# A nanobody against RecQ-mediated genome instability protein 2

A lone tryptophan was the only aromatic residue at this site on RecQ-mediated genome instability protein 2 (RMI2). It lay among strands bearing valines, glutamines and a lysine, with a proline-rich loop and a helical arginine nearby.

Target: MASDSPSAGSCRVRGPSPAVRIPTAPPLKLLAEQLRRCAVGGPGAWRLAREPAGRAPLELAVVWMQGRVLEAAEKGSWARLRDPSGVFTVQGLERVPQGKPCLAPGKYVMIMGVIQTCNPEPCLQAVKMTDLSENPIHESMWELEVEDLHRNIP

Starting nanobody: QVQLQESGGGLVQPGGSLRLSCTASESISGLVMVGWYRQISGKERELVARIFMNREGGDYSDSVKGRFTITRDNTKNTVYLQMNSLKRGDTAVYYCNALSIKDDRASNIWGQGTQVTVSS

Co-folded model of the target and the binder:
Amino acid sequence: MASDSPSAGSCRVRGPSPAVRIPTAPPLKLLAEQLRRCAVGGPGAWRLAREPAGRAPLELAVVWMQGRVLEAAEKGSWARLRDPSGVFTVQGLERVPQGKPCLAPGKYVMIMGVIQTCNPEPCLQAVKMTDLSENPIHESMWELEVEDLHRNIP
Amino acid sequence: QVQLQESGGGLVQPGGSLRLSCTASESISGLVMVGWYRQISGKERELVARIFMNREGGDYSDSVKGRFTITRDNTKNTVYLQMNSLKRGDTAVYYCNALSIKDDRASNIWGQGTQVTVSS
Repeated sequence: MASDSPSAGSCRVRGPSPAVRIPTAPPLKLLAEQLRRCAVGGPGAWRLAREPAGRAPLELAVVWMQGRVLEAAEKGSWARLRDPSGVFTVQGLERVPQGKPCLAPGKYVMIMGVIQTCNPEPCLQAVKMTDLSENPIHESMWELEVEDLHRNIP
Repeated sequence: QVQLQESGGGLVQPGGSLRLSCTASESISGLVMVGWYRQISGKERELVARIFMNREGGDYSDSVKGRFTITRDNTKNTVYLQMNSLKRGDTAVYYCNALSIKDDRASNIWGQGTQVTVSS
């Protein structure tokens, strides 16, 4: 699998191809604090260091995050959310499935988003939103789900 | 999976203009993002411009703001990069890039690239 920032010269037998098709991959789950620590990665991507654990950094572009809505624009163009580790902003919610103007402070939501910026406050461009408010177990378990996922990434 | 085909590259003098086209094999209205990257010889690919299908406006690198404009035509499944006031430093291979998400899986798709050469 070629990286998101393909370098020439990896395909020695047949020569490198200038165009690369990237296989599909599920987005990783993240907490706001992890996203805030990312640095710029390859083209269109961000990099999360894992040096204390002795593991290679992660290349990220699309992520899953959850949070409680702290505030939202009247038309849903943006919302500010909080998870156990911090706050983040999501843009473009009015145009995603199930993101139409039904957002309100106090709702608990799951967001698939493209990373826009990571600091000083993380910002995502929304791809998908799901309202998880009806089952409180989602919020109580989220931090553990993220931690378990990351423990198991080689 | 969506396929991308670039066209419109070529040789142009400094100060000139070119319009690049990126035509998708499927409807672009179903994509999350379409954009242009470029690779200047000896460097890594860098963002030039991109648009998100659920947001107005485009994102531009600082080096091209005011000179390049990204637009789309959903009826032709095509995204355009209008490049004005071209400089020798704009010489690069320009790649179309798209982000598709289906069944919660992301695909980052690249075209084959088109050469833009700014030279007198």

All structures and binding outcomes here were estimated by computation, and none was measured. Numbering runs sequentially along each chain, without an antibody scheme. Every substitution was made in the nanobody, and each variant was compared with its parent, the best design up to that point.

## CDR2 and the target's strands

The p.Phe52Leu variant was predicted to bind the target worse. In the parent, Phe52 of CDR2 lay against target Val114, Gln116 and Gln125. Leucine gave no reliable pose, which suggested that a broad, flat ring covered this surface better than a smaller, branched side chain.

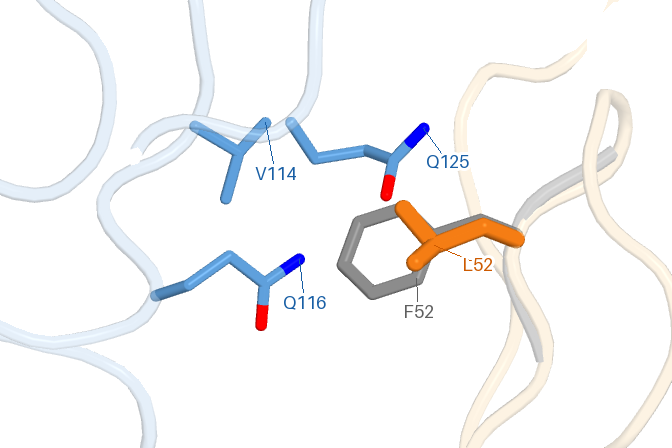
The p.Phe52Leu variant laid onto the parent's pose by target Val114, Gln116 and Gln125, with the old side chain gray, the new one orange and target residues blue. Each close-up shows one of several predicted models, with close polar atoms joined by dashes; a bond that most other predictions lack is treated as absent in the text.

The computed binding call for p.Phe52Gln + p.Ala106Asn was a loss. The nanobody adopted a different pose, in which Gln52 only grazed target Gly44 and Val114. In CDR3, Ala106 had rested on target Val62 and formed a backbone-to-backbone hydrogen bond with Ala25, whereas Asn106 held no lasting contact. Either substitution could have been responsible.

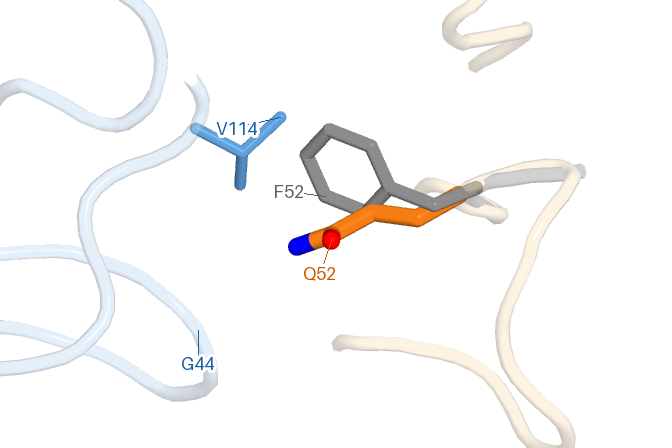
Substitution p.Phe52Gln near target Gly44 and Val114, with the parent laid onto the new pose.

## CDR3 around target Val62 and Lys128

The p.Leu99Arg variant was expected to lose much of its affinity. Leu99 of CDR3 had packed against target Val62, and with arginine the complex could not be placed confidently. A long, charged side chain was probably ill suited to this nonpolar spot.

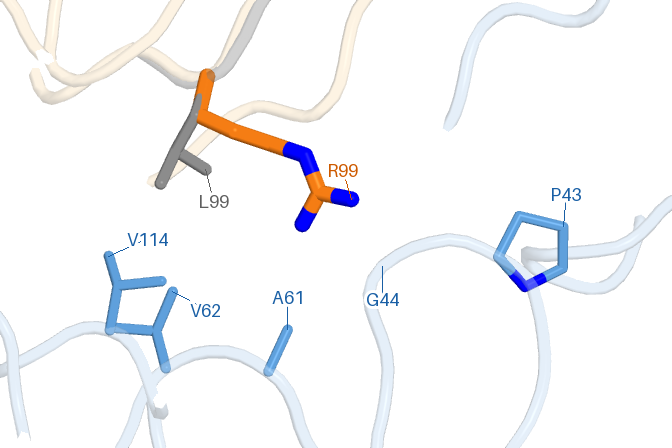
The p.Leu99Arg variant laid onto the parent's pose near target Ala61, Val62 and Val114.

Introducing p.Leu99Val also made predicted binding far weaker, again without a dependable pose. Valine kept the hydrophobic character but was a carbon shorter, so reaching target Val62 seemed to require the right length and shape too.

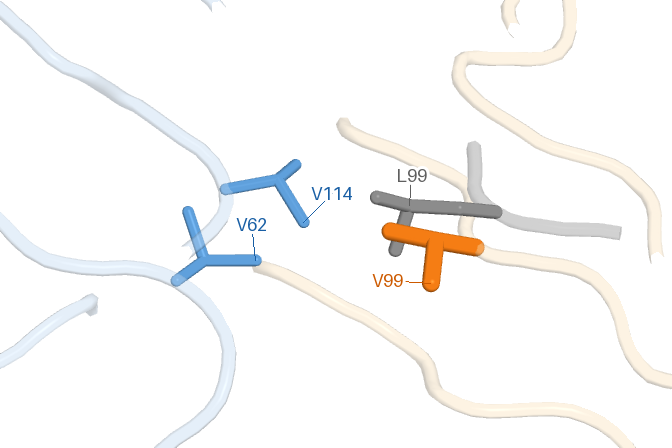
Substitution p.Leu99Val beside target Val62 and Val114.

With p.Asp104Ser, modelled binding was poorer. Asp104 of CDR3 had leaned on target Trp64, the site's tryptophan, and on Met112, while forming a salt bridge with Lys128. Serine yielded no trustworthy pose, plausibly because a short, neutral side chain could not replace that charge pair.

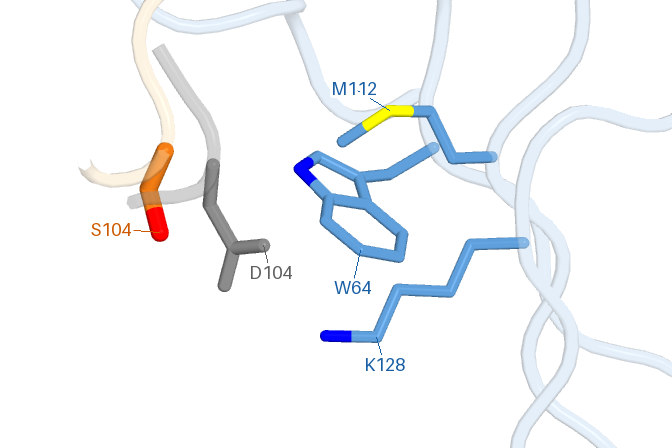
Substitution p.Asp104Ser with target Trp64, Met112 and Lys128.

## The flanks near target Arg95 and Ile22

Substitution p.Asn54Leu left the binder about as potent at binding in the prediction. Asn54 of CDR2 had touched target Arg95 and hydrogen-bonded to Gln125 and the Ala126 backbone; leucine merely brushed Arg95. As the pose shifted, binder Ile101 reached target Val62 and binder Arg105 reached Ala25, while binder Asn108 left Ile22. The new packing may have offset the lost bonds, but the starting design remained the parent.

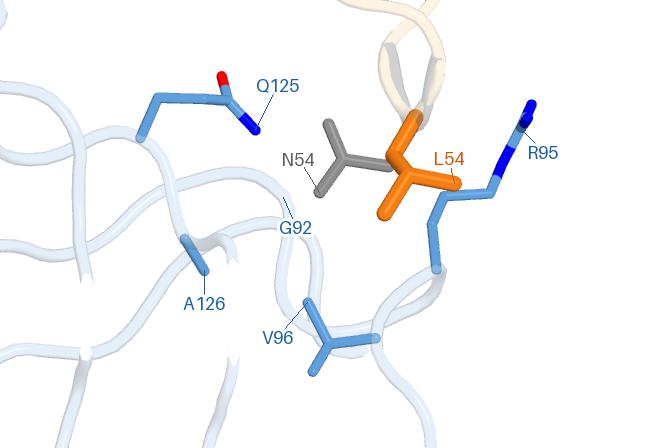
Substitution p.Asn54Leu near target Arg95, Gln125 and Ala126.

The p.Asn108Phe variant was predicted to bind the target better. Asn108 of CDR3 had contacted target Ile22, and phenylalanine kept that contact while extending to Ala61. The pose adjusted, bringing binder Arg105 against target Ala25. A ring likely suited these nonpolar neighbors better than a small amide. This variant became the parent.

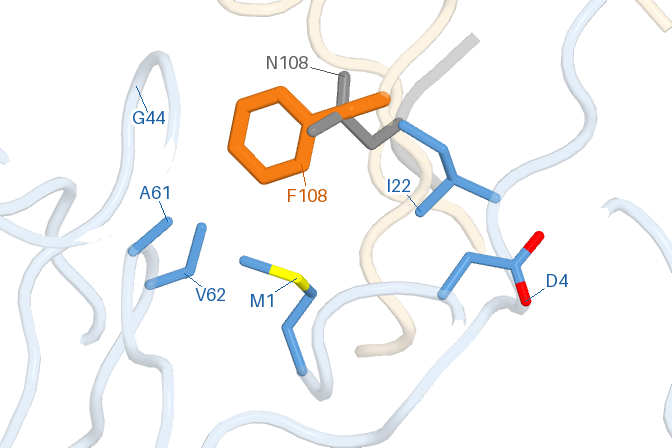
Substitution p.Asn108Phe near target Ile22, Gly44, Ala61 and Val62.

For p.Arg55His + p.Ser107Thr, the computed call was essentially no change. Arg55 of CDR2 had packed against and hydrogen-bonded to target Gln125, but in the shifted pose histidine only skimmed Gln125 and Arg95. In CDR3, Thr107 gained a hydrogen bond to target Thr24, which serine had scarcely reached. The effects may have cancelled, or both may have been small, and neither substitution was kept.

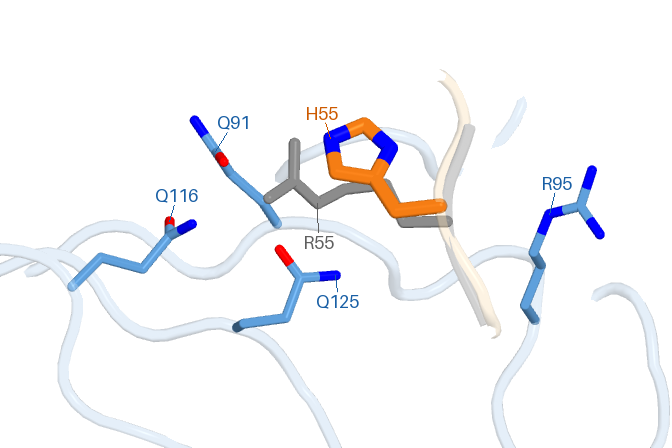
Substitution p.Arg55His with target Gln91, Arg95, Gln116 and Gln125.

The p.Glu56Gln + p.Asp104Ala variant was expected to lose a great deal of affinity. Glu56 of CDR2 had formed a salt bridge with target Arg95, as Asp104 had with Lys128. With both acids neutralized, no credible pose emerged. This agreed with the serine result at position 104, although each substitution's share was unresolved.

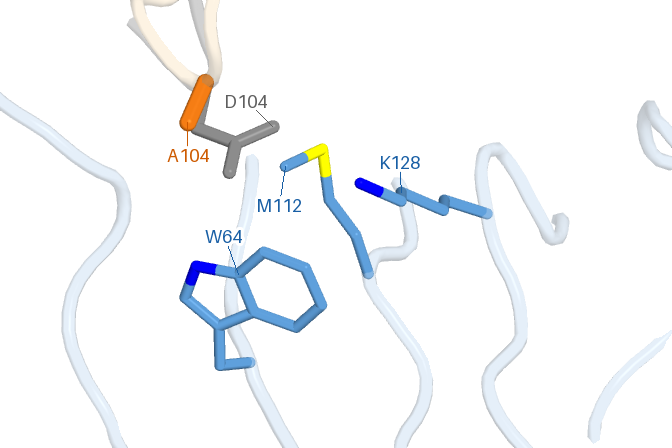
Substitution p.Asp104Ala with target Trp64, Met112 and Lys128.

## CDR1 between target Gly44 and Val127

Adding p.Val32Leu + p.Met33Arg made predicted binding tighter. Val32 of CDR1 had touched target Val127, and the longer leucine spanned both Val127 and Val114. Met33 had lacked a stable partner, whereas arginine lay against target Gly44 and hydrogen-bonded to its backbone, which glycine's lack of a side chain leaves accessible.

The pose moved as well. Binder Leu99 gained target Ala61 and Val114, and binder Arg50 bonded to the Gln116 backbone. Meanwhile, binder Asn54 and Arg55 lost their hydrogen bonds to target Gln125, and binder Ile101 left Val127. Neither substitution could be credited alone, and both passed into the new parent.

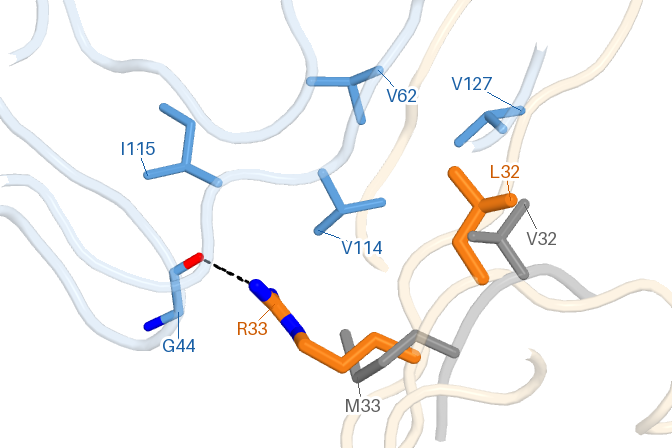
Substitutions p.Val32Leu + p.Met33Arg with target Gly44, Val114 and Val127.

## CDR3 and the proline-rich loop

With p.Asp104Thr + p.Ala106Ser, modelled binding was much poorer. Threonine gave up the aspartate's contact with target Met112 and its salt bridge to Lys128, making only glancing contact with Ala25, Pro26 and Pro27. Ser106 stayed on target Val62 but lacked alanine's backbone bond to Ala25. Both losses may have mattered, though every variant without Asp104 had now fared worse.

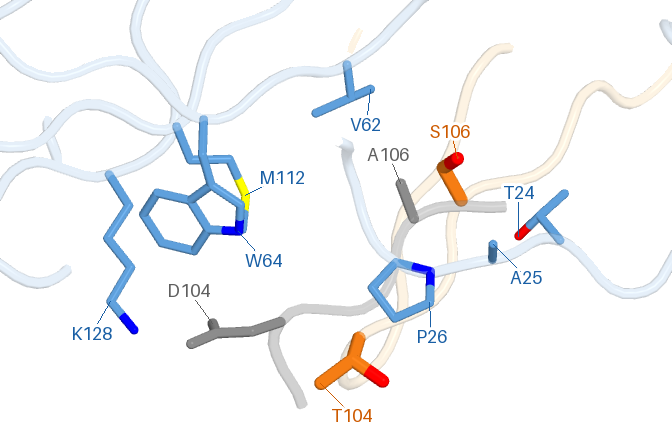
Substitutions p.Asp104Thr + p.Ala106Ser near target Ala25, Val62, Met112 and Lys128.

Substitution p.Ala106Tyr rendered the binder far more potent at binding in the prediction. Tyrosine preserved alanine's backbone bond to target Ala25 and its contact with Val62. It also packed against Ala25, Pro26, Pro27 and Ala61, and hydrogen-bonded to the Ala61 backbone. Aromatic rings stack well on prolines, and this one probably filled space that alanine had left empty between loop and strand.

With the accompanying shift in pose, binder Arg105 formed hydrogen bonds to target Thr24, including its backbone, and binder Gln1 met Ile22. This variant became the parent.

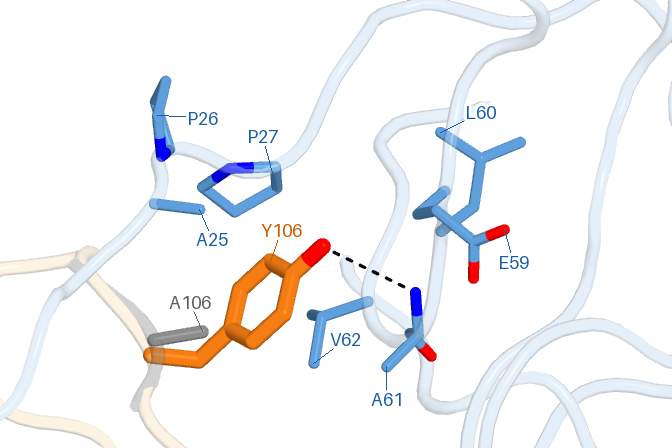
Substitution p.Ala106Tyr among target Ala25, Pro26, Pro27, Ala61 and Val62.

## Around target Ala61 and Arg95

The p.Leu99Met variant was predicted to bind the target worse. Methionine retained leucine's contacts with target Val62 and Val114 but missed Ala61, and binder Phe108 slipped off target Ala45. Taken with arginine and valine, this suggested that leucine's branched shape fitted better than a longer or shorter side chain.

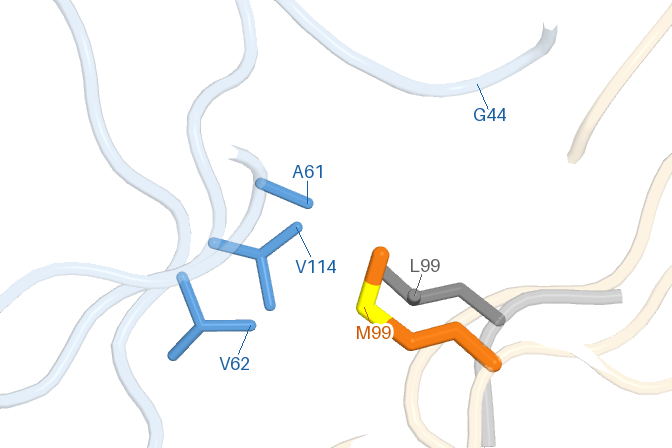
Substitution p.Leu99Met with target Gly44, Ala61, Val62 and Val114.

The computed call for p.Ile101Met + p.Phe108Trp was no appreciable change. In CDR3, Met101 kept isoleucine's contact with target Met112 and added Val62. Phe108 by now rested on target Gly44, Ala45 and Ala61; tryptophan covered these, reached Leu60 and hydrogen-bonded to the Gly44 backbone. The added contacts did not explain the flat result, and the parent stood.

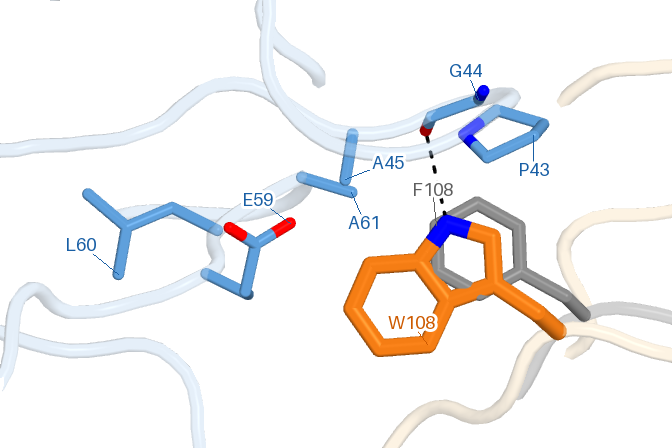
Substitution p.Phe108Trp near target Gly44, Ala45, Leu60 and Ala61.

The p.Glu56Asp variant was expected to keep roughly the parent's affinity. The shorter aspartate retained the charge but hardly reached target Arg95, so the salt bridge apparently contributed little in this parent. The substitution was not carried forward.

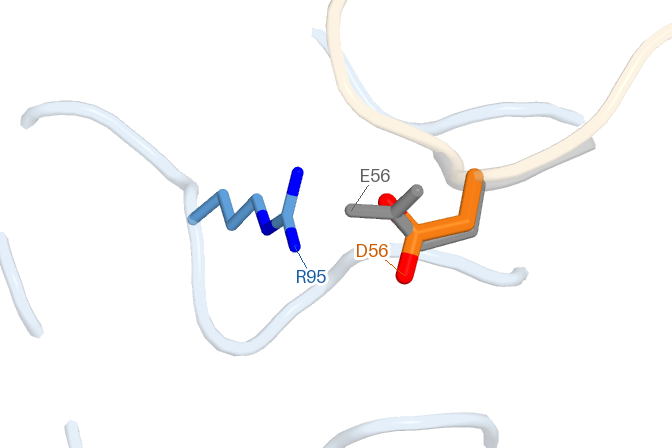
Substitution p.Glu56Asp beside target Arg95.

Introducing p.Phe108Glu made predicted binding weaker. The ring's packing on target Gly44, Ala45 and Ala61 gave way to faint contacts with Ile22, Pro43, Gly44 and Ala45. Like the original asparagine, glutamate seemed a poorer match than an aromatic ring for this nonpolar patch.

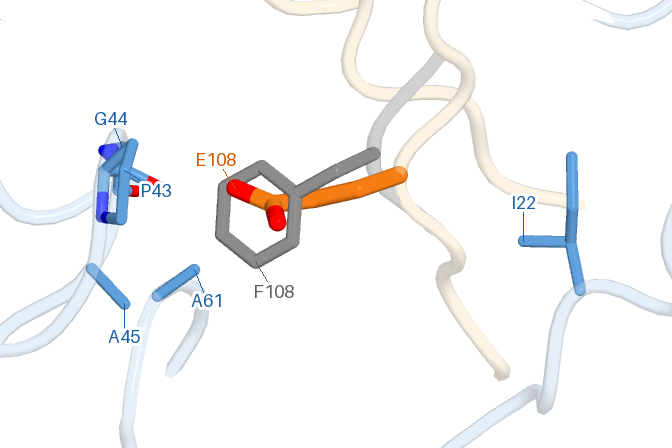
Substitution p.Phe108Glu with target Ile22, Pro43, Gly44, Ala45 and Ala61.

## The whole interface

The best design carried p.Val32Leu + p.Met33Arg + p.Ala106Tyr + p.Asn108Phe. It was predicted to bind far better than the starting nanobody, with a confidently modelled interface.

Final nanobody: QVQLQESGGGLVQPGGSLRLSCTASESISGLLRVGWYRQISGKERELVARIFMNREGGDYSDSVKGRFTITRDNTKNTVYLQMNSLKRGDTAVYYCNALSIKDDRYSFIWGQGTQVTVSS

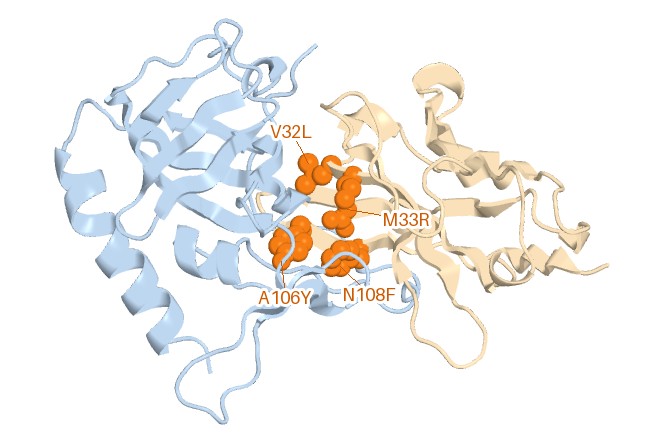
The final complex, with the target pale blue, the binder pale orange and the side chains that differ from the start shown as orange spheres.

The predictions favored covering the target's nonpolar surface with well-fitted side chains. At binder position 106, that meant tyrosine against target Pro26, Pro27 and Ala61, with the backbone bond to Ala25 preserved. Position 108 suited an aromatic over target Gly44, Ala45 and Ala61. Position 99 called for leucine on target Ala61, Val62 and Val114, and position 52 for phenylalanine across Val114, Gln116 and Gln125. In CDR1, Leu32 and Arg33 were favored as a pair.

Among polar contacts, the predictions most consistently favored binder Asp104 opposite target Lys128, while positions 54 to 56 tolerated some change. They argued against neutralizing position 104, shrinking the ring at 52, altering the length of the side chain at 99, or placing charge on the nonpolar patches under 99 and 108.